Designing a two-helix binder for arsenate reductase ArsC

A tyrosine, followed directly by a second, marks one edge of a largely helical site on the arsenate reductase ArsC from a Saprospiraceae bacterium. A 68-residue minibinder was modelled against this site. No binding measurements enter this account; every structure and effect is a prediction.

Target sequence: MSKKILVVCLGNACRSQMAEGYLRYYTNGFVPVASAGIRPGELHPLTVEVMEEDGIDMSGHYSKGIDQVDRQEYDYVISVCDEAQTALPIFPKGTLLLHRHFPDPAGATGTRAEQLQEFRQVREQIKKYVLKFVGKELQDVPIQLA

Starting binder: GRRRRLSRRERRQLRQFLERLMEMRELLRRQEQNDEDDDYDADDDDYERVRRFYEEAIREVREILRQQ

Folding the sequences together gives this model.
Amino acid sequence: MSKKILVVCLGNACRSQMAEGYLRYYTNGFVPVASAGIRPGELHPLTVEVMEEDGIDMSGHYSKGIDQVDRQEYDYVISVCDEAQTALPIFPKGTLLLHRHFPDPAGATGTRAEQLQEFRQVREQIKKYVLKFVGKELQDVPIQLA
Amino acid sequence: GRRRRLSRRERRQLRQFLERLMEMRELLRRQEQNDEDDDYDADDDDYERVRRFYEEAIREVREILRQQ
């Protein structure tokens, strides 16, 4: 049975959306993935832009609140900012809670090019985390296909 | 062991997954080189374990496809 993954940040506009995109892409859709926010906002246009630069289609993505997800559905809950970790609701006893803080790219100032560079830097950090997470935690995906 | 016959759609999805696995293996190789330069995360055992996973996953998916 495949593992189900929820990624949580504060706004569900940038970091958790990037992680959702990479998790879905690299598991080729075999692993259900969603993302949510403690205080949901809107999917950030620069998130979409930098993910599409790296070949990740974001066209189905939208921001939603953590109160809009079924907390019993997920085997992994990954908080990707410290604020989200401290504000997580209670999940069922068997849920695996993981945490890795990434900088908030939406705080970037300057020209559009400078803001894009901040989004790219955070994107690369999240991609690195996802590559390691898949190799460490999702080792049974090939077995499920047999 | 038993072999399950895959549908045409399942075989296509599995070939796509193989492409993703090979892509991830290459990206991990590049990340290991960058960490070596950045002194960011010097846990070489971590990279080796994850690399081994991708190598084994690639081999397993190829074998499943070969048997179809």

The binder's first helix lay along the target's Y25, Y26 and N28, and its second along the stretch from target L131 to A146. Each mutant was made from the running best, initially the starting binder, and compared with it. All replacements were in the binder.

1. L14T and E23D changed a leucine touching target L145 and a glutamate that hydrogen-bonded to target Y25 and rested against Y26. Predicted binding was weaker, and no reliable pose emerged. Reduced nonpolar surface or shorter reach could have been responsible.

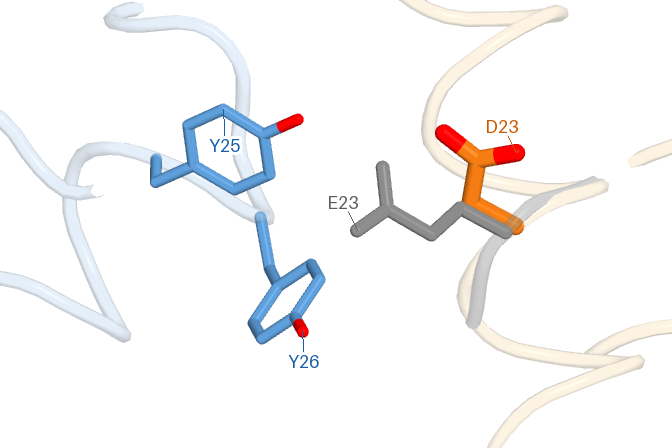
E23D beside target Y25 and Y26, with the old side chain gray, the new one orange and target residues blue. Each close-up shows one of several predicted models, with close polar atoms joined by dashes; a bond that most other predictions lack is treated as absent in the text.

2. F17L and I64A shrank a ring lying among target T27, N28, F30 and V141 and an isoleucine touching target A146. The modelled interface deteriorated. The binder's placement became uncertain, perhaps because less hydrophobic surface was buried.

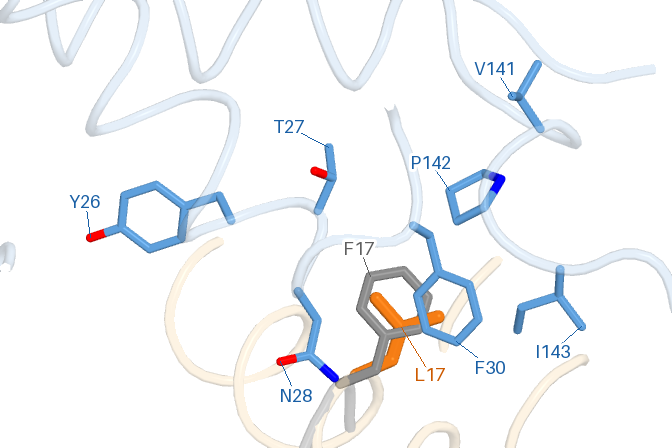
F17L with target T27, N28, F30 and V141.

3. F17H was paired with R20Q, replacing an arginine that hydrogen-bonded to the backbone of target Y25 and lay against Y25 and N28. Predicted binding was far weaker, with no dependable pose. The more polar ring and the lost charge could not be judged separately.

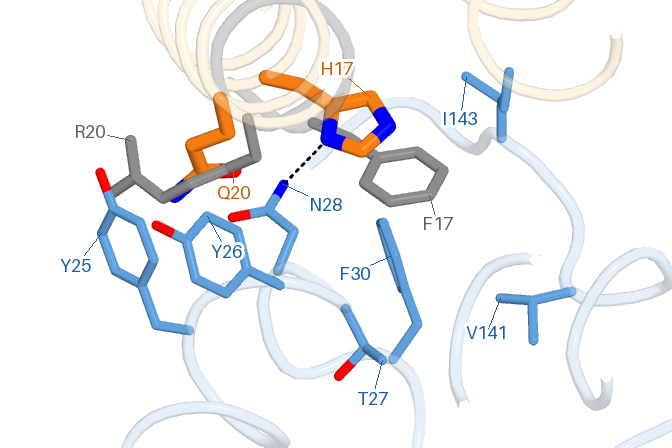
F17H and R20Q near target Y25, N28 and F30.

4. R20M alone altered the arginine bonded to the target's Y25 backbone. It was predicted to diminish binding sharply, and the complex could not be modelled with confidence. Methionine is long and flexible but lacks a charged, hydrogen-donating tip, which suggested that the tip mattered.

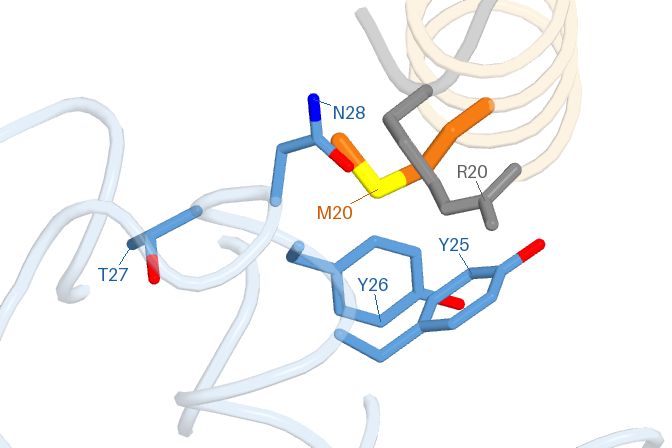
R20M beside target Y25, Y26 and N28.

5. E23Y and D46K replaced the glutamate at the target's tyrosine pair and an aspartate salt-bridged to target K136. The modelled interface deteriorated greatly, leaving no trustworthy pose. Lysine facing lysine may have caused repulsion, although the bulk at position 23 was also suspect.

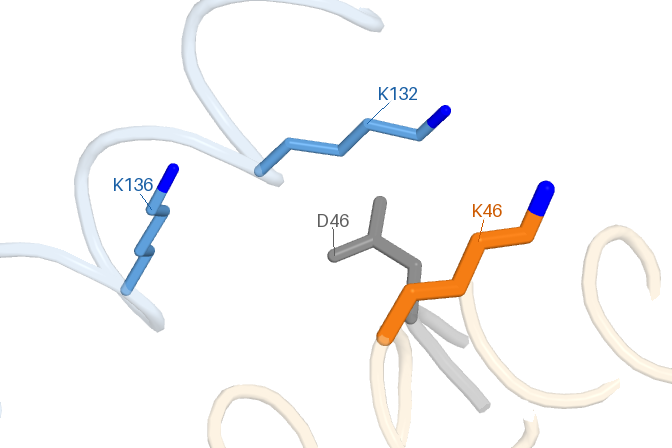
D46K with target K132 and K136.

6. E23W, F53W and I64V changed the contacts with target Y25 and Y26, with target V134, G135, L138 and Q139, and with target A146, respectively. Much weaker binding was predicted. The pose was unresolved, so crowding by either tryptophan remained conjecture.

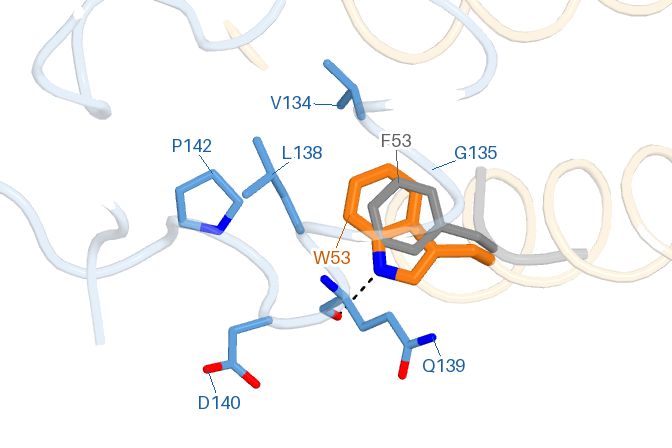
F53W among target V134, G135, L138 and Q139.

7. R20V put a short, branched residue where arginine had reached target Y25 and N28. Predicted binding fell steeply, and no clear arrangement was found. Valine cannot supply the side-chain hydrogen bond, a likely cause.

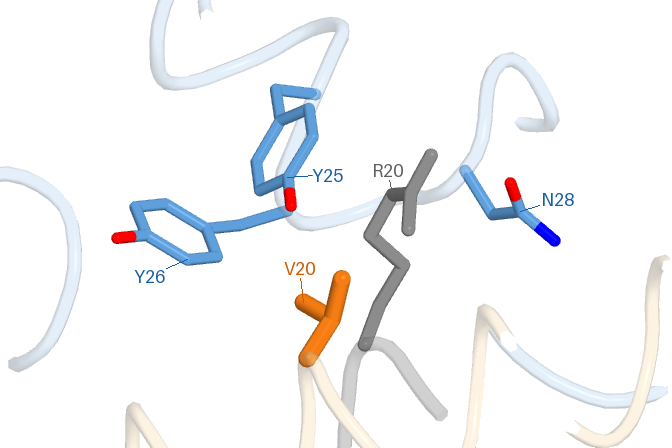
R20V near target Y25, Y26 and N28.

8. R20P, D46E and E60F replaced the partners of target Y25 and K136, plus a glutamate that only grazed target P142 and I143. The modelled interface deteriorated severely and had no settled geometry. Proline disrupts helices, which may have masked the other replacements' effects.

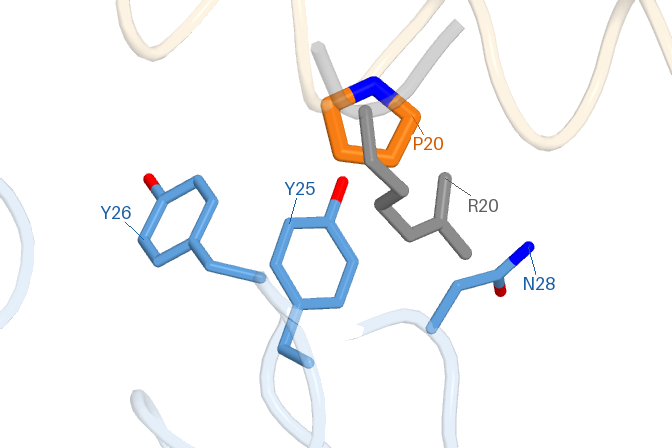
R20P near target Y25, Y26 and N28.

9. M24K and L27P changed residues resting against target Y26 and L131, while F53Q removed the ring over target V134 and G135. Predicted binding was far weaker. No credible pose resulted; polar groups at hydrophobic contacts and a helical proline were both plausible causes.

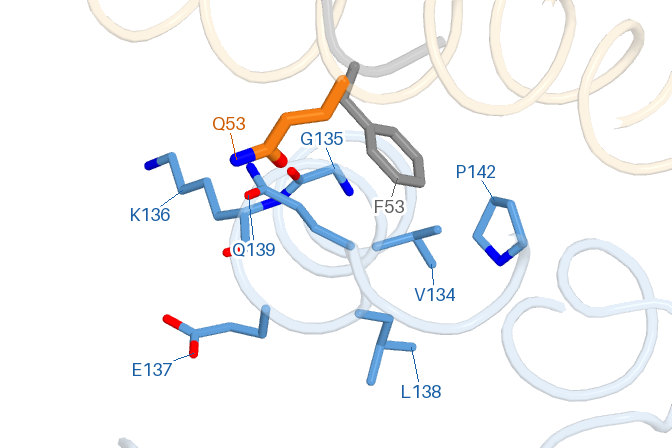
F53Q near target V134, G135, L138 and Q139, with the mutant laid onto the earlier design's pose.

10. L6I, M24L and E60D altered a marginal contact with target L145, the methionine against target Y26 and L131, and the glutamate near target P142. Though conservative, the set was predicted to diminish binding. The pose was too uncertain to show why.

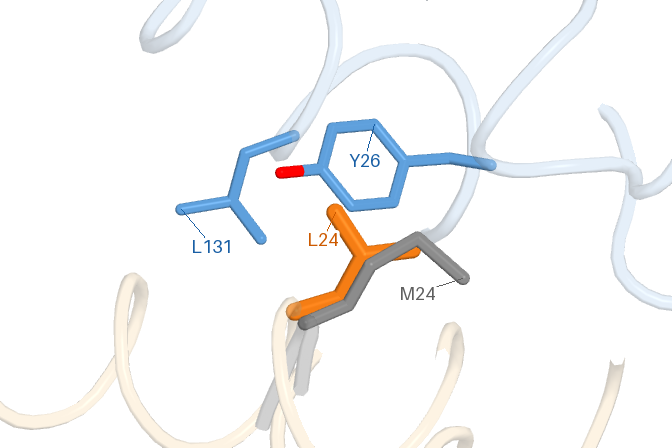
M24L beside target Y26 and L131.

11. E23Q neutralized the glutamate that met target Y25 and Y26. Predicted binding was weaker, so the starting binder remained the running best. Glutamine kept the Y25 hydrogen bond but left Y26, while binder Y40 gained contact with target Y129 and K132. A carboxylate may suit the paired tyrosine hydroxyls better than an amide.

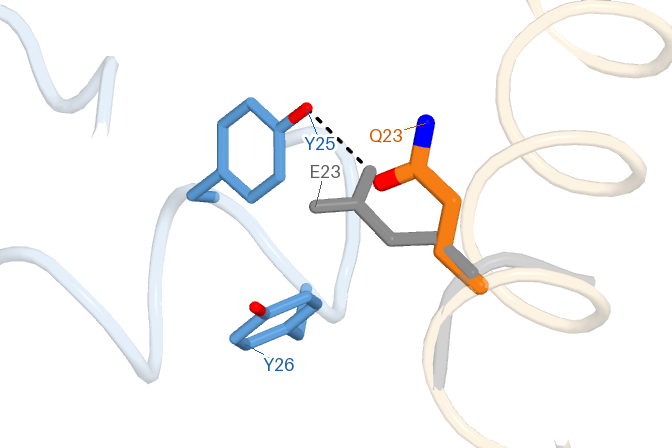
E23Q with target Y25 and Y26.

12. Q31Y replaced a first-helix glutamine that touched target K128. The modelled interface improved, and this mutant became the running best. The tyrosine lay against target K128 and L131 and hydrogen-bonded to target E124. Its ring probably helped by covering the leucine and the lysine's nonpolar stem.

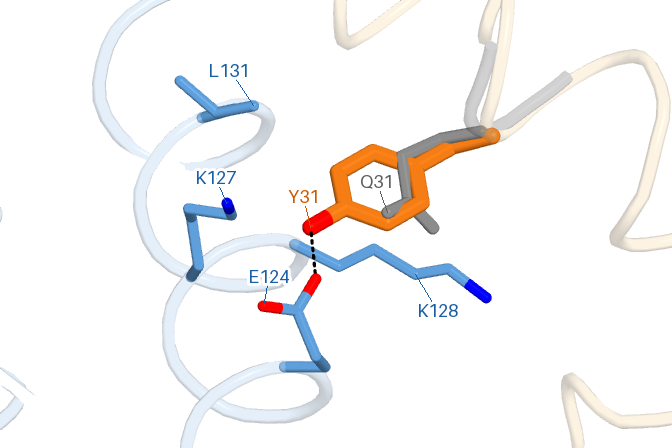
Q31Y among target E124, K127, K128 and L131.

13. Q13R changed a residue that hydrogen-bonded to target N28 and touched F30; R20K, the arginine against target Y25, Y26 and N28; and Y40P, a loop residue without steady target contact. Together they were predicted to boost binding, and all were carried forward. R13 added a hydrogen bond to the target's G29 backbone, while K20 kept the Y25 backbone bond and gained one to N28. P40 only brushed target R100, but binder D41 formed a salt bridge with it. Binder E23 bonded to target Y26 as binder L27 left that ring. The richer polar network may explain the gain, though no single replacement could be credited.

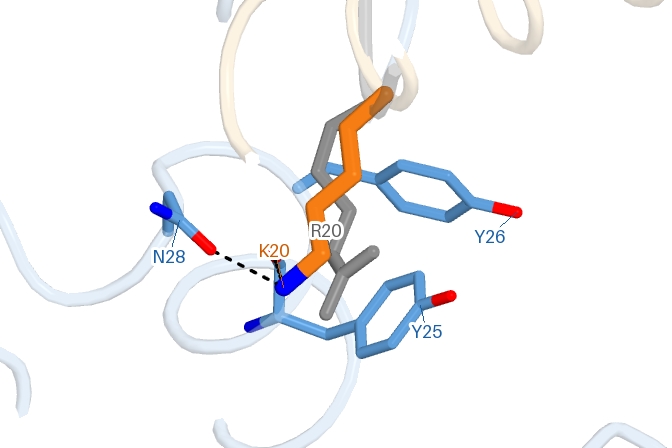
R20K beside target Y25, Y26 and N28.

14. K20Q, M24L and Y47W replaced the lysine bonded to target Y25 and N28, the methionine against target Y26 and L131, and a tyrosine on target K132. Predicted binding was much weaker. L24 kept both partners and W47 added target K128, but Q20 bonded to Y25 without holding its backbone or N28. Binder R13, F17 and E23 also lost contacts, suggesting that the first helix had loosened.

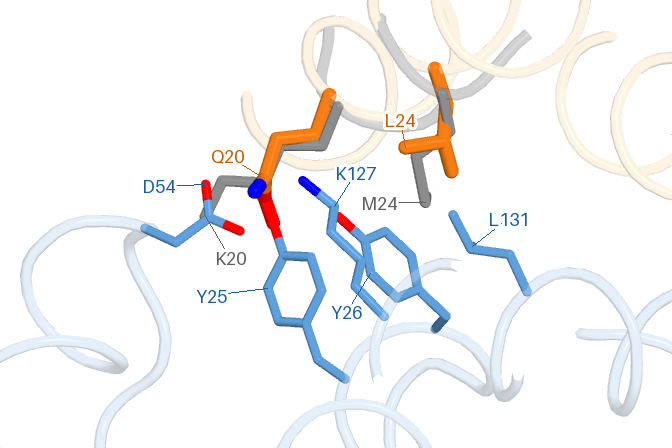
K20Q and M24L near target Y25, Y26 and L131, with the old binder laid onto the new pose.

15. Y54F removed the hydroxyl from a tyrosine that bonded to the target's L131 backbone and touched V134 and G135; E60Y replaced a glutamate now lacking steady contact. Stronger binding was predicted, making this the running best. F54 retained only G135, whereas Y60 spread over target P142, I143 and A146, and binder F17 reached target L145. The added nonpolar contact may have outweighed the hydrogen bonds lost at binder positions 54 and 31, but neither replacement was tested alone.

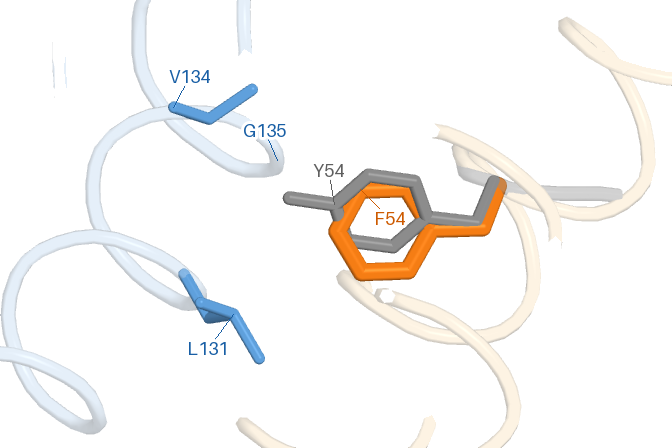
Y54F beside target L131, V134 and G135.

16. K20W placed a large ring where lysine had bonded to target Y25 and N28. The modelled interface deteriorated drastically, and the binder found no convincing position. The rigid, uncharged indole probably could not reproduce lysine's bonds in that space.

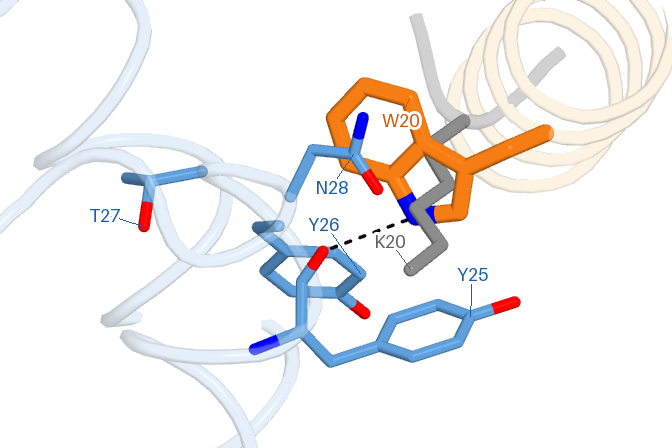
K20W with target Y25, Y26, T27 and N28.

17. K20R restored arginine at target Y25 and N28, R29E changed a residue with no lasting target contact, and D46E lengthened the partner of target K136. Predicted binding was essentially unchanged, and the running best was retained. R20 held the Y25 backbone but lost N28, while E46 formed salt bridges with both target K132 and K136. Gains and losses may have cancelled.

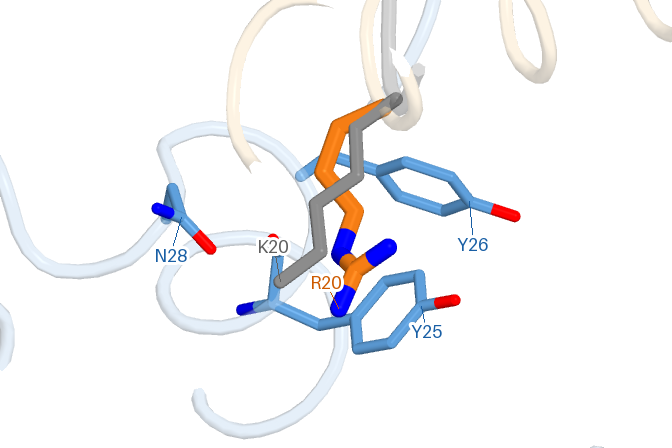
K20R near target Y25, Y26 and N28.

18. K20L replaced the lysine bonded to target Y25 and N28 with a nonpolar residue. It was predicted to diminish binding. Leucine still touched target Y25, Y26 and N28 but made no hydrogen bonds, and binder E23 lost its bond to Y25. Filling the space was apparently not enough.

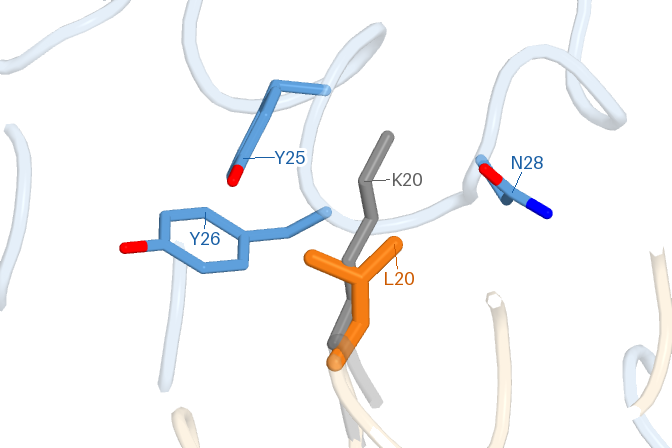
K20L against target Y25, Y26 and N28.

The best design overall was mutant 15, carrying Q13R, R20K, Q31Y, Y40P, Y54F and E60Y. Its interface was modelled with confidence, and its predicted binding was far stronger than that of the starting binder.

Final binder: GRRRRLSRRERRRLRQFLEKLMEMRELLRRYEQNDEDDDPDADDDDYERVRRFFEEAIRYVREILRQQ

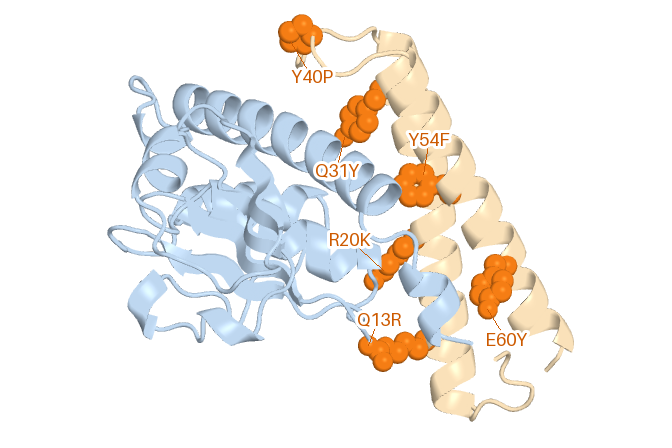
The final complex, with the target pale blue, the binder pale orange and side chains that differ from the start as orange spheres.

The predictions favored a long, positively charged hydrogen-bond donor, lysine or arginine, at binder position 20, reaching the target's Y25 backbone. Single replacements also supported glutamate at 23, facing the target's tyrosine pair, and tyrosine at 31, over target K128 and L131. Less direct evidence, from combined replacements and modelled contacts, favored R13 at the target's N28 loop, an acid at 46 facing target K136, and nonpolar cover from binder F17, M24, L27, F53 and Y60 across target F30, L131, V134 and P142. They argued most clearly against uncharged residues at position 20, and more tentatively against helical prolines, lysine opposite target K136, and smaller or more polar side chains at the hydrophobic contacts.